Nanobody design against a Bathyarchaeota cyclophilin-like protein

The surface this nanobody covers is made of a loop running into a strand, a neighboring stretch of helix, and the loop that follows the helix. It mixes acidic and polar side chains with small hydrophobic ones and accessible backbone. It belongs to a cyclophilin TM1367-like domain-containing protein from unclassified Candidatus Bathyarchaeota.

The target sequence, which may be one domain of that protein: MSLSRFKVLFEFENGVKVYGELSKIYAPNTVNKLINRLPLDGRVESKDGWLYFIIDHRLSPEKPRRTCEPGWIAYWPLGKAICLFYRSVSLSSPVNRIGDLSSGFEVLAEIPSGTRVRVRTV

The starting nanobody (VHH), 121 residues long: QVQLQESGGGLVQPGGSLRLSCAASGFTFSEKMMYWVRQAPEKGLEWVSTILSDGSQTYYADSVKGRFTVSRDNAKNTLYLQMNSLKPEDAAQYYCAKGNPGGGSLQMLYRGQGTQVTVSS

The two are predicted to dock like this:
């Protein structure tokens, strides 16, 4: 129970760093499985208001949401990806909310597609 | 046509300082995050610094943190790198760079021709 939240760092190969926190309160099964696999690496796919990177781990939907808010960290079951949101976004397939980004995540809008990223506990 | 032209390199003694400049044209400079990268002989490309499009945040490789300062003047379409306390290991060809569409890998960045920095006693 004391390990229900996990501080994480997203490190981009262009030097950008964005902090966040995964929380079991949103999606306990998803968060538990992801935490056991950190660190994870991927390549950014930048979209309008969000970005994602494929982690190639299939996890089931958990409290799925289609409307996502700025500062969300989510897992996307269909895409096998971790998603980071910096604006409100409506998606055609749902995601599991798994955490929150810290302040300063607006920089995500400037991260180009193809940028390498690593997420790890801190 | 994107053009990046670096200048300000030269020979300097250890502990010395240099200020690099990069003149940019052919794109909306004020809307792009910009990079400094460097390459020493027989080595791969090494990321040095990143600056956001509005200059509000800067990032540095651990090897240069505290010694180098990146800045930009969006009115003049110019990127700068102030290099202080230079060390022999800083000797390299320095490039100003931007990302290409779909190519965020540092190896795939659009870069200028570079400017040489040599550090020797």
């Amino acid at each position: 129970m004391s390990l229900s939240r996990f501080k994480v760092l997203f490190e981009f190969e262009n030097g950008v760093k964005v902090y966040g926190e995964l929380s079991k309160i949103y999606a306990p099964n998803t968060v538990n499985k992801l935490i056991n696999r950190l660190p994870l690496d991927g390549r950014v796919e930048s979209k309008d208001g969000w970005l994602y990177f494929i982690i190639d781990h299939r996890l089931s939907p958990e409290k799925p949401r289609r409307t996502c808010e700025p500062g969300w960290i989510a897992y996307w079951p269909l895409g096998k990806a971790i998603c980071l949101f910096y604006r409100s976004v409506s998606l055609s397939s749902p995601v599991n909310r798994i955490g929150d980004l810290s302040s300063g995540f607006e920089v995500l809008a400037e991260i180009p597609s193809g940028t390498r990223v690593r997420v790890r506990t801190v | 046509q994107v053009q990046l032209q670096e200048s300000g390199g030269g020979l300097v003694q250890p502990g010395g300082s240099l200020r690099l400049s990069c003149a940019a044209s052919g794109f909306t400079f004020s809307e792009k995050m910009m990079y400094w990268v460097r390459q020493a002989p027989e080595k791969g490309l090494e990321w040095v610094s990143t600056i956001l499009s509005d200059g509000s945040q800067t990032y540095y490789a651990d090897s240069v943190k505290g010694r180098f300062t990146v800045s930009r003047d969006n009115a003049k379409n110019t990127l700068y790198l102030q290099m202080n306390s230079l060390k022999p290991e800083d000797a390299a060809q320095y490039y100003c760079a931007k990302g290409n569409p779909g190519g965020g890998s540092l190896q795939m960045l659009y870069r200028g021709q570079g400017t040489q920095v040599t550090v020797s006693s």

All structures here are computed, so every effect on binding is a prediction and none is a measurement. Numbering runs sequentially along each chain and follows no antibody scheme.

At the start, binder Tyr35 (CDR1), Trp47 (framework) and Thr50 (CDR2) hydrogen bond to target Asn14. Binder Met33 and Ser53 meet target Glu110 on the helix, Leu52 rests against target Val107, and Tyr59 covers target Gly15 and Val16. From CDR3, Gly104 reaches target Ser113 and Leu106 touches target Glu13. Each candidate is built on the best design so far, called the baseline, and compared with it.

Candidate 1. D54N/Y59W, a pair of CDR2 changes, scores above the starting design. Position 54 has no lasting contact with the target as either Asp or Asn. Trp59 covers target Gly15 and Val16 as the tyrosine does, and also reaches Val107. The larger ring plausibly spans the hydrophobic surface between strand and helix, although this candidate alone cannot separate the changes. Both enter the baseline.

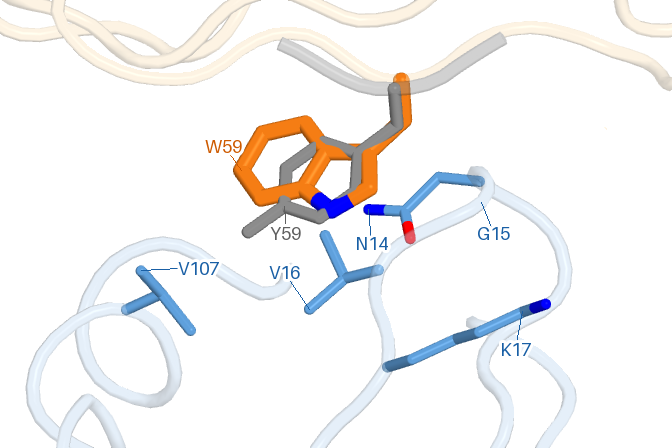
Y59W, with the old side chain in gray, the new one in orange, and target Asn14, Gly15, Val16, Lys17 and Val107 in blue. The close-ups each come from a single predicted structure, whose polar contacts are dashed; the description keeps to bonds found in a majority of the models.

Candidate 2. S105H/L106H in CDR3 underperforms in silico. Ser105 only grazes the target and Leu106 lies against target Glu13, whereas neither histidine finds a steady partner. The pose shifts: binder Gly104 loses its backbone hydrogen bond to target Ser113, binder Pro101 meets target Asn14, and binder Lys65 approaches the like-charged target Lys17. A disturbed CDR3 is a likely cause, though neither change can be blamed alone. The baseline stays.

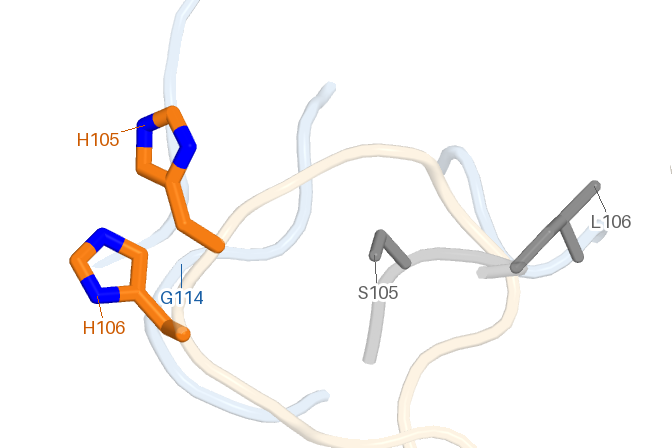
S105H/L106H near target Gly114, with the old binder laid onto the new pose.

Candidate 3. S53T in CDR2 scores far below the baseline and is dropped. Ser53 hydrogen bonds to target Glu110 through both its backbone and its side chain, but with threonine the nanobody cannot be placed reliably on the target. Because threonine keeps a hydroxyl, the inference is that its extra methyl crowds the site or turns that hydroxyl away.

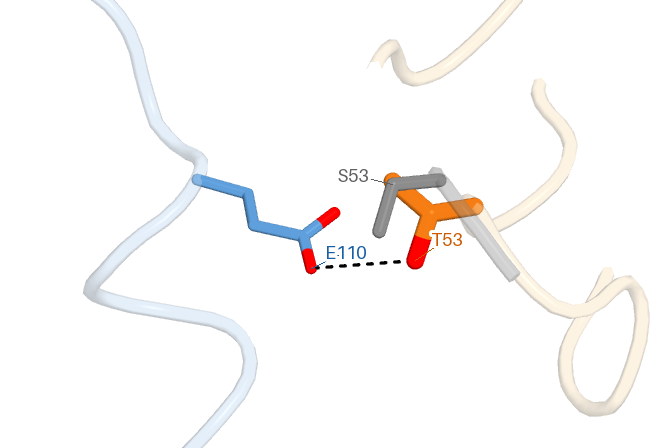
S53T beside target Glu110.

Candidate 4. S53H, at the same position, is expected to hurt greatly. A bulky ring replaces the small hydroxyl that bonds to target Glu110, and no dependable model of the complex emerges. Histidine can donate a hydrogen bond, but probably not from so close to the backbone. Serine remains.

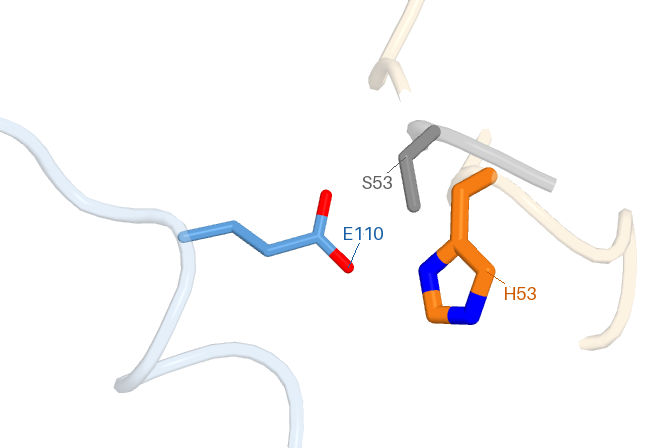
S53H with target Glu110.

Candidate 5. W59Y, which restores the original CDR2 tyrosine while keeping Asn54, scores below the baseline. Tyr59 still covers target Gly15 and Val16 but falls short of Val107. This separates the pair in candidate 1: tryptophan contributes in its own right, probably through its reach to the helix, and it is retained.

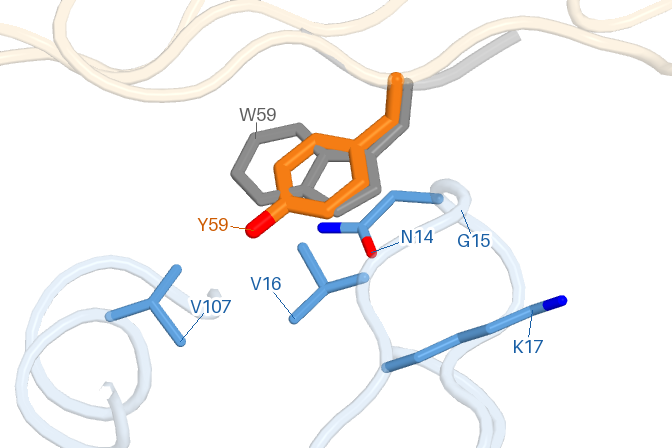
W59Y among target Asn14, Gly15, Val16, Lys17 and Val107.

Candidate 6. G99V in CDR3 scores about level with the baseline. Glycine only skims target Pro112, while valine settles against it. Valine and proline make a reasonable nonpolar pair, yet an added contact need not improve predicted binding. Gly99 stays.

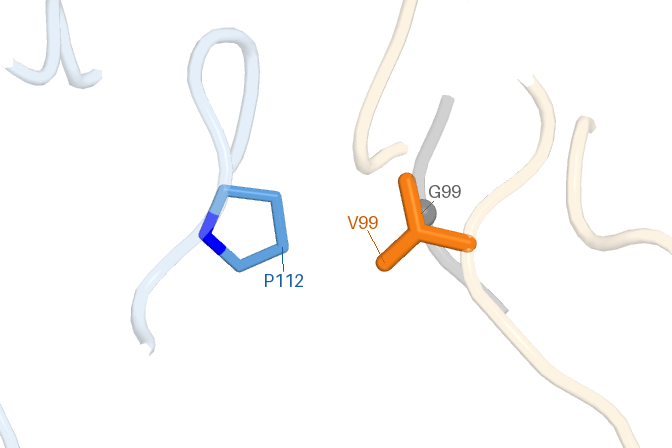
G99V next to target Pro112.

Candidate 7. With S53G in CDR2, the design underperforms by a wide margin in silico. Glycine has no hydroxyl to offer target Glu110, and the nanobody's placement becomes uncertain. Crowding cannot explain this result, so serine appears to supply a useful hydrogen bond as well as a compact shape. The change is discarded.

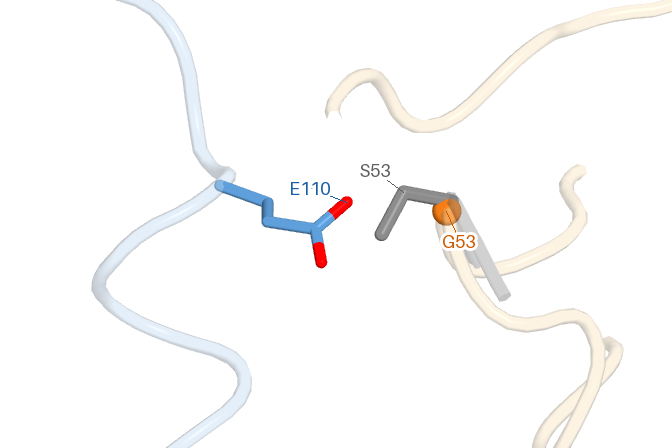
S53G facing target Glu110.

Candidate 8. L52I in CDR2 makes no clear computed difference. Both isomers lie against target Val107 and Glu110, so moving the branch point preserves the same partners. Elsewhere, binder Lys65 comes close to target Lys17, a possible repulsion of unknown cost. The baseline keeps leucine.

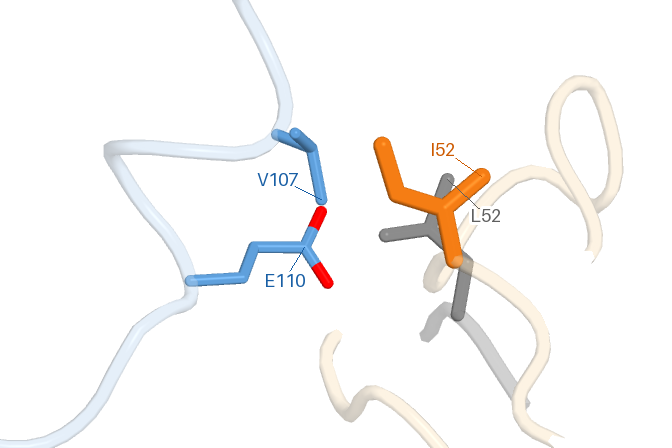
L52I against target Val107 and Glu110.

Candidate 9. M33F/W59Y, spanning CDR1 and CDR2, scores far below the baseline. Met33 normally fits against target Val16 and Glu110, and Trp59 links strand to helix; with both replaced, the complex has no trustworthy arrangement. W59Y alone costs less in candidate 5, which suggests that a rigid phenyl ring substitutes poorly for flexible methionine, at least in this pairing. Neither change is kept.

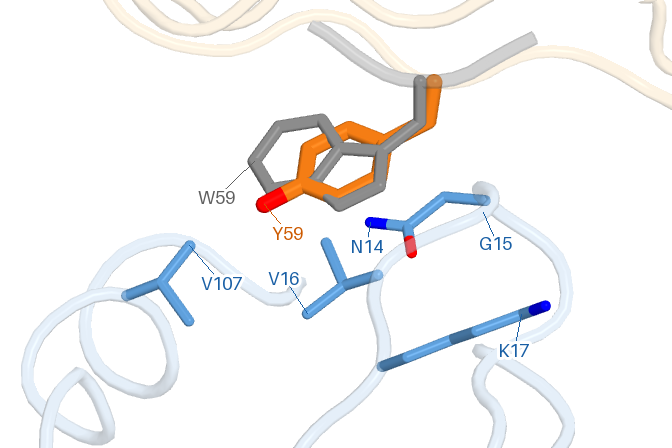
W59Y with target Asn14 through Lys17 and Val107.

Candidate 10. T50N/L106I, in CDR2 and CDR3, is expected to hurt severely and is set aside. In the baseline, Thr50 hydrogen bonds to the backbone of target Asn14 and Leu106 leans on target Glu13. The variant yields no reliable binding geometry. Each change keeps the chemical class but alters the shape, and either or both could be responsible.

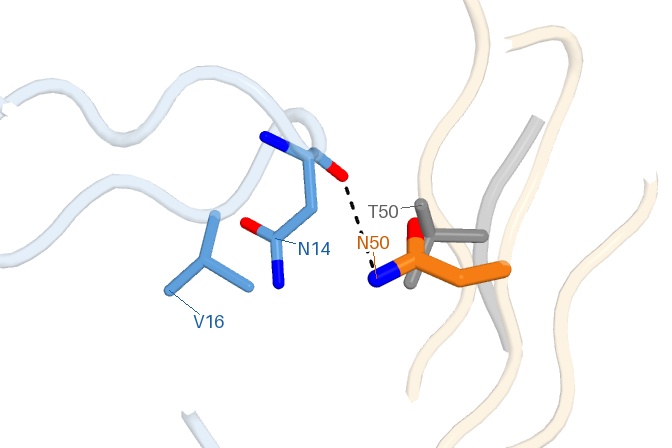
T50N near target Asn14 and Val16.

Candidate 11. G104F in CDR3 far outperforms the baseline in silico. Binder Gly104 offers only a backbone hydrogen bond to target Ser113. Phe104 lays a ring against target Glu13 and Asn14, while binder Gly103 takes over the Ser113 bond. Binder Gln57 also gains a hydrogen bond to the backbone of the target's own Gly104. On the other side of the balance, binder Trp47 loses its hold on Asn14 and binder Lys65 nears target Lys17. Covering more of the loop while preserving the backbone pairing seems to outweigh these costs. Phe104 joins the baseline.

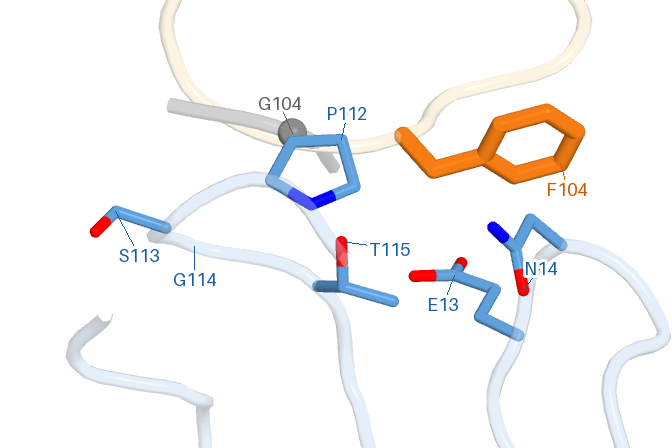
G104F among target Glu13, Asn14 and Pro112 through Thr115.

Candidate 12. W59Y, now in the presence of Phe104, scores below the baseline. Either ring at this CDR2 position touches target Gly15, Val16 and Lys17, but only tryptophan extends to Val107. The same contact disappears in candidate 5, which strengthens the inference that reaching the helix matters. Trp59 stays.

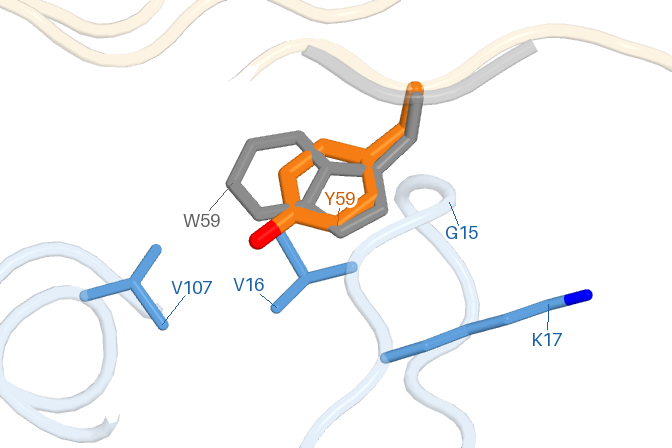
W59Y alongside target Gly15, Val16, Lys17 and Val107.

Candidate 13. L52R in CDR2 is expected neither to help nor to hurt. Arginine keeps leucine's contacts with target Val107 and Glu110, adds Glu106, and forms a salt bridge with Glu110. A positive charge looks well suited to this acidic helix, but the cost of shedding water and ordering a long side chain may cancel the attraction. The change is not carried forward.

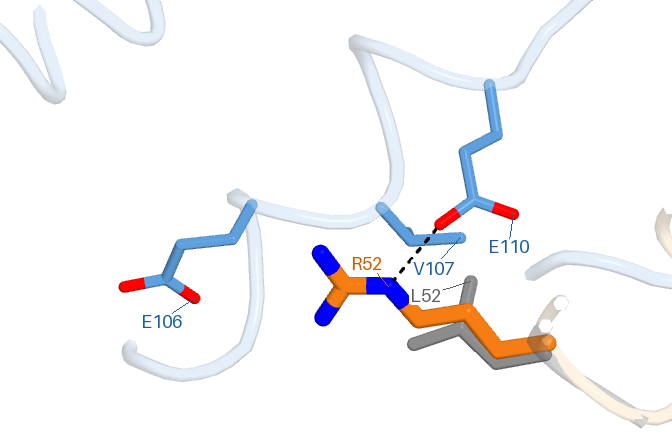
L52R with target Glu106, Val107 and Glu110.

Candidate 14. Q57L/F104W, in CDR2 and CDR3, underperforms the baseline in silico. Gln57 touches target Gly104 and hydrogen bonds to its backbone; leucine cannot make that bond and merely brushes target Val107. Binder Trp104 keeps target Glu13 and Asn14 and adds Thr115. The lost polar contact is a plausible cause, but a poorer fit of the larger ring cannot be excluded. Both changes are dropped.

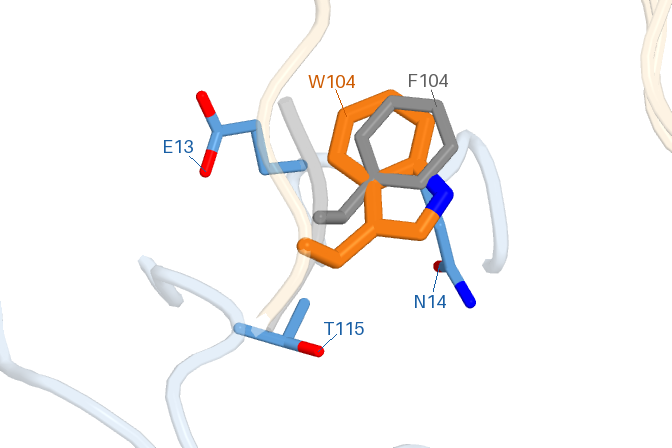
F104W beside target Glu13, Asn14 and Thr115.

Candidate 15. L52I, this time on the baseline carrying Phe104, scores above it and is adopted. Ile52 meets the same target residues as leucine, Val107 and Glu110, while nearby binder Gln57 gains a hydrogen bond to target Glu106. The contacts of position 52 itself do not explain the gain; a subtle repositioning of CDR2 might. Since the same change is neutral in candidate 8, its value appears to depend on the rest of the interface.

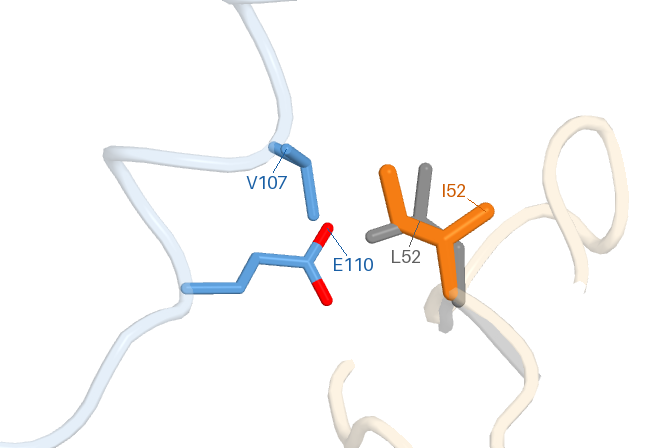
L52I next to target Val107 and Glu110.

Candidate 16. Y35H in CDR1 is expected to hurt substantially. Histidine still touches target Asn14 but lacks the tyrosine's hydrogen bond to it, and the backbone bond between binder Gly103 and target Ser113 disappears too. The shorter side chain probably cannot put a polar group where the phenol hydroxyl sits, with effects that spread to CDR3. Tyrosine is retained.

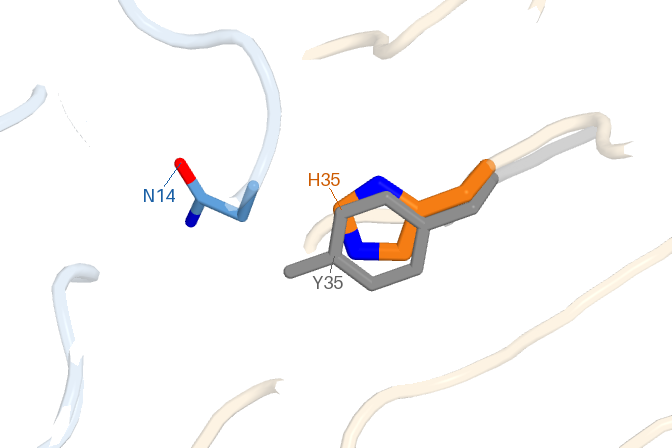
Y35H facing target Asn14.

Candidate 17. S53G, now made alongside Ile52 and Phe104, scores below the baseline. Gly53 keeps the backbone hydrogen bond to target Glu110 but loses the side-chain one, and the backbone of binder Met33 gains a bond to that glutamate. The penalty is milder than in candidate 7, perhaps because the rest of the interface now holds the pose. Serine is still preferred and stays.

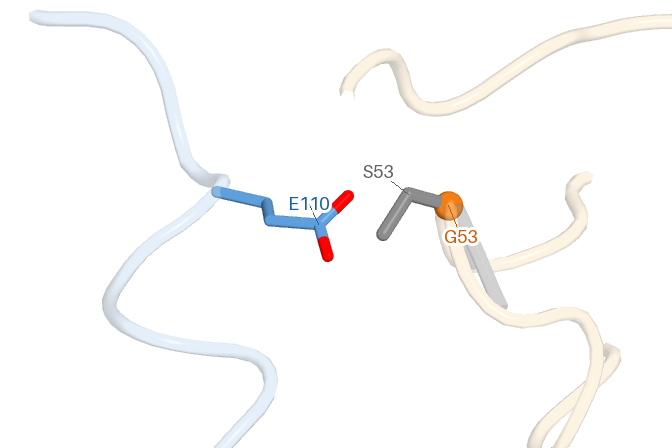
S53G shown with target Glu110.

Candidate 18. Y35K in CDR1 underperforms heavily in silico and is rejected. Tyr35 both rests on target Asn14 and hydrogen bonds to it, whereas the lysine variant has no well-defined position on the target. Lysine has length and a donor group, but it is flexible and charged. Together with Y35H, this suggests that the site favors a rigid ring tipped with a hydroxyl.

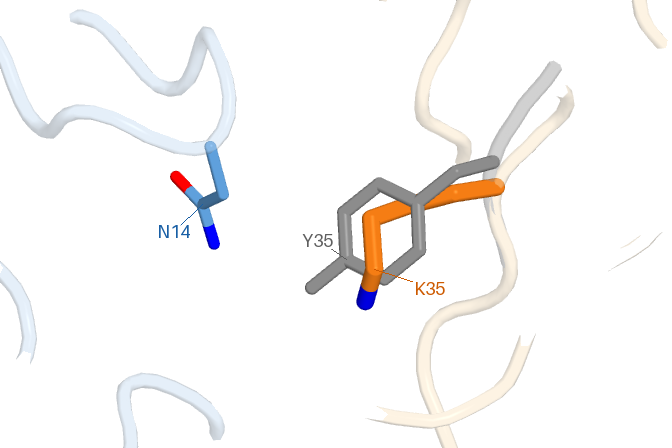
Y35K beside target Asn14.

The best design overall is candidate 15, which carries L52I/D54N/Y59W/G104F. It scores far above the starting nanobody, and its interface is modeled with confidence. In that final model, Trp59 also hydrogen bonds to the backbone of target Lys17, and Phe104 extends to target Thr115.

The final sequence: QVQLQESGGGLVQPGGSLRLSCAASGFTFSEKMMYWVRQAPEKGLEWVSTIISNGSQTWYADSVKGRFTVSRDNAKNTLYLQMNSLKPEDAAQYYCAKGNPGGFSLQMLYRGQGTQVTVSS

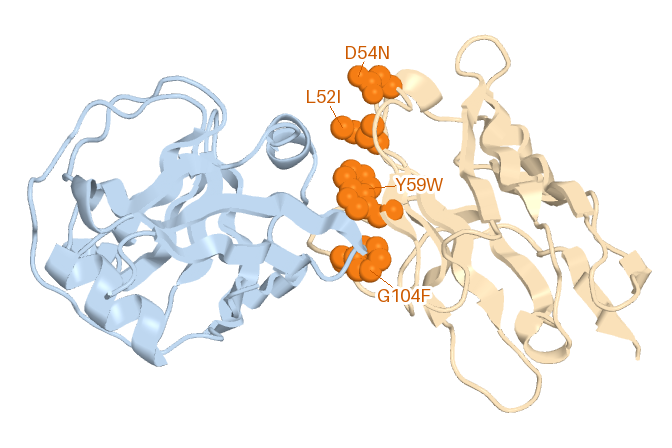
The whole final complex, with the target in pale blue, the binder in pale orange, and the side chains that differ from the start as orange spheres.

What does this target want from a binder? The predictions first favor precisely placed hydroxyls: binder Ser53 at target Glu110, and binder Tyr35 at target Asn14. Every replacement tried at these positions is expected to hurt. Thr50, Gln57 and the CDR3 backbone add hydrogen bonds to the target's backbone, and Met33 sits between target Val16 and Glu110. Positions 33, 50 and 57 are changed only in pairs, so the case for keeping each is less direct.

Around these polar anchors, the predictions favor broad nonpolar side chains: tryptophan at binder position 59 to span the strand and target Val107, phenylalanine at 104 to cover target Glu13 and Asn14, and, once that phenylalanine is present, isoleucine at 52 against the helix. Binder Asn54 is carried along without evidence of a benefit of its own.

The predictions argue against enlarging or removing the Ser53 side chain, replacing Tyr35 with histidine or lysine, shrinking Trp59 to tyrosine, and placing histidines together at binder positions 105 and 106. Neither a salt bridge from position 52 nor extra contact with target Pro112 brings a computed gain. On this surface, close fit and hydrogen-bond geometry appear to matter more than added charge.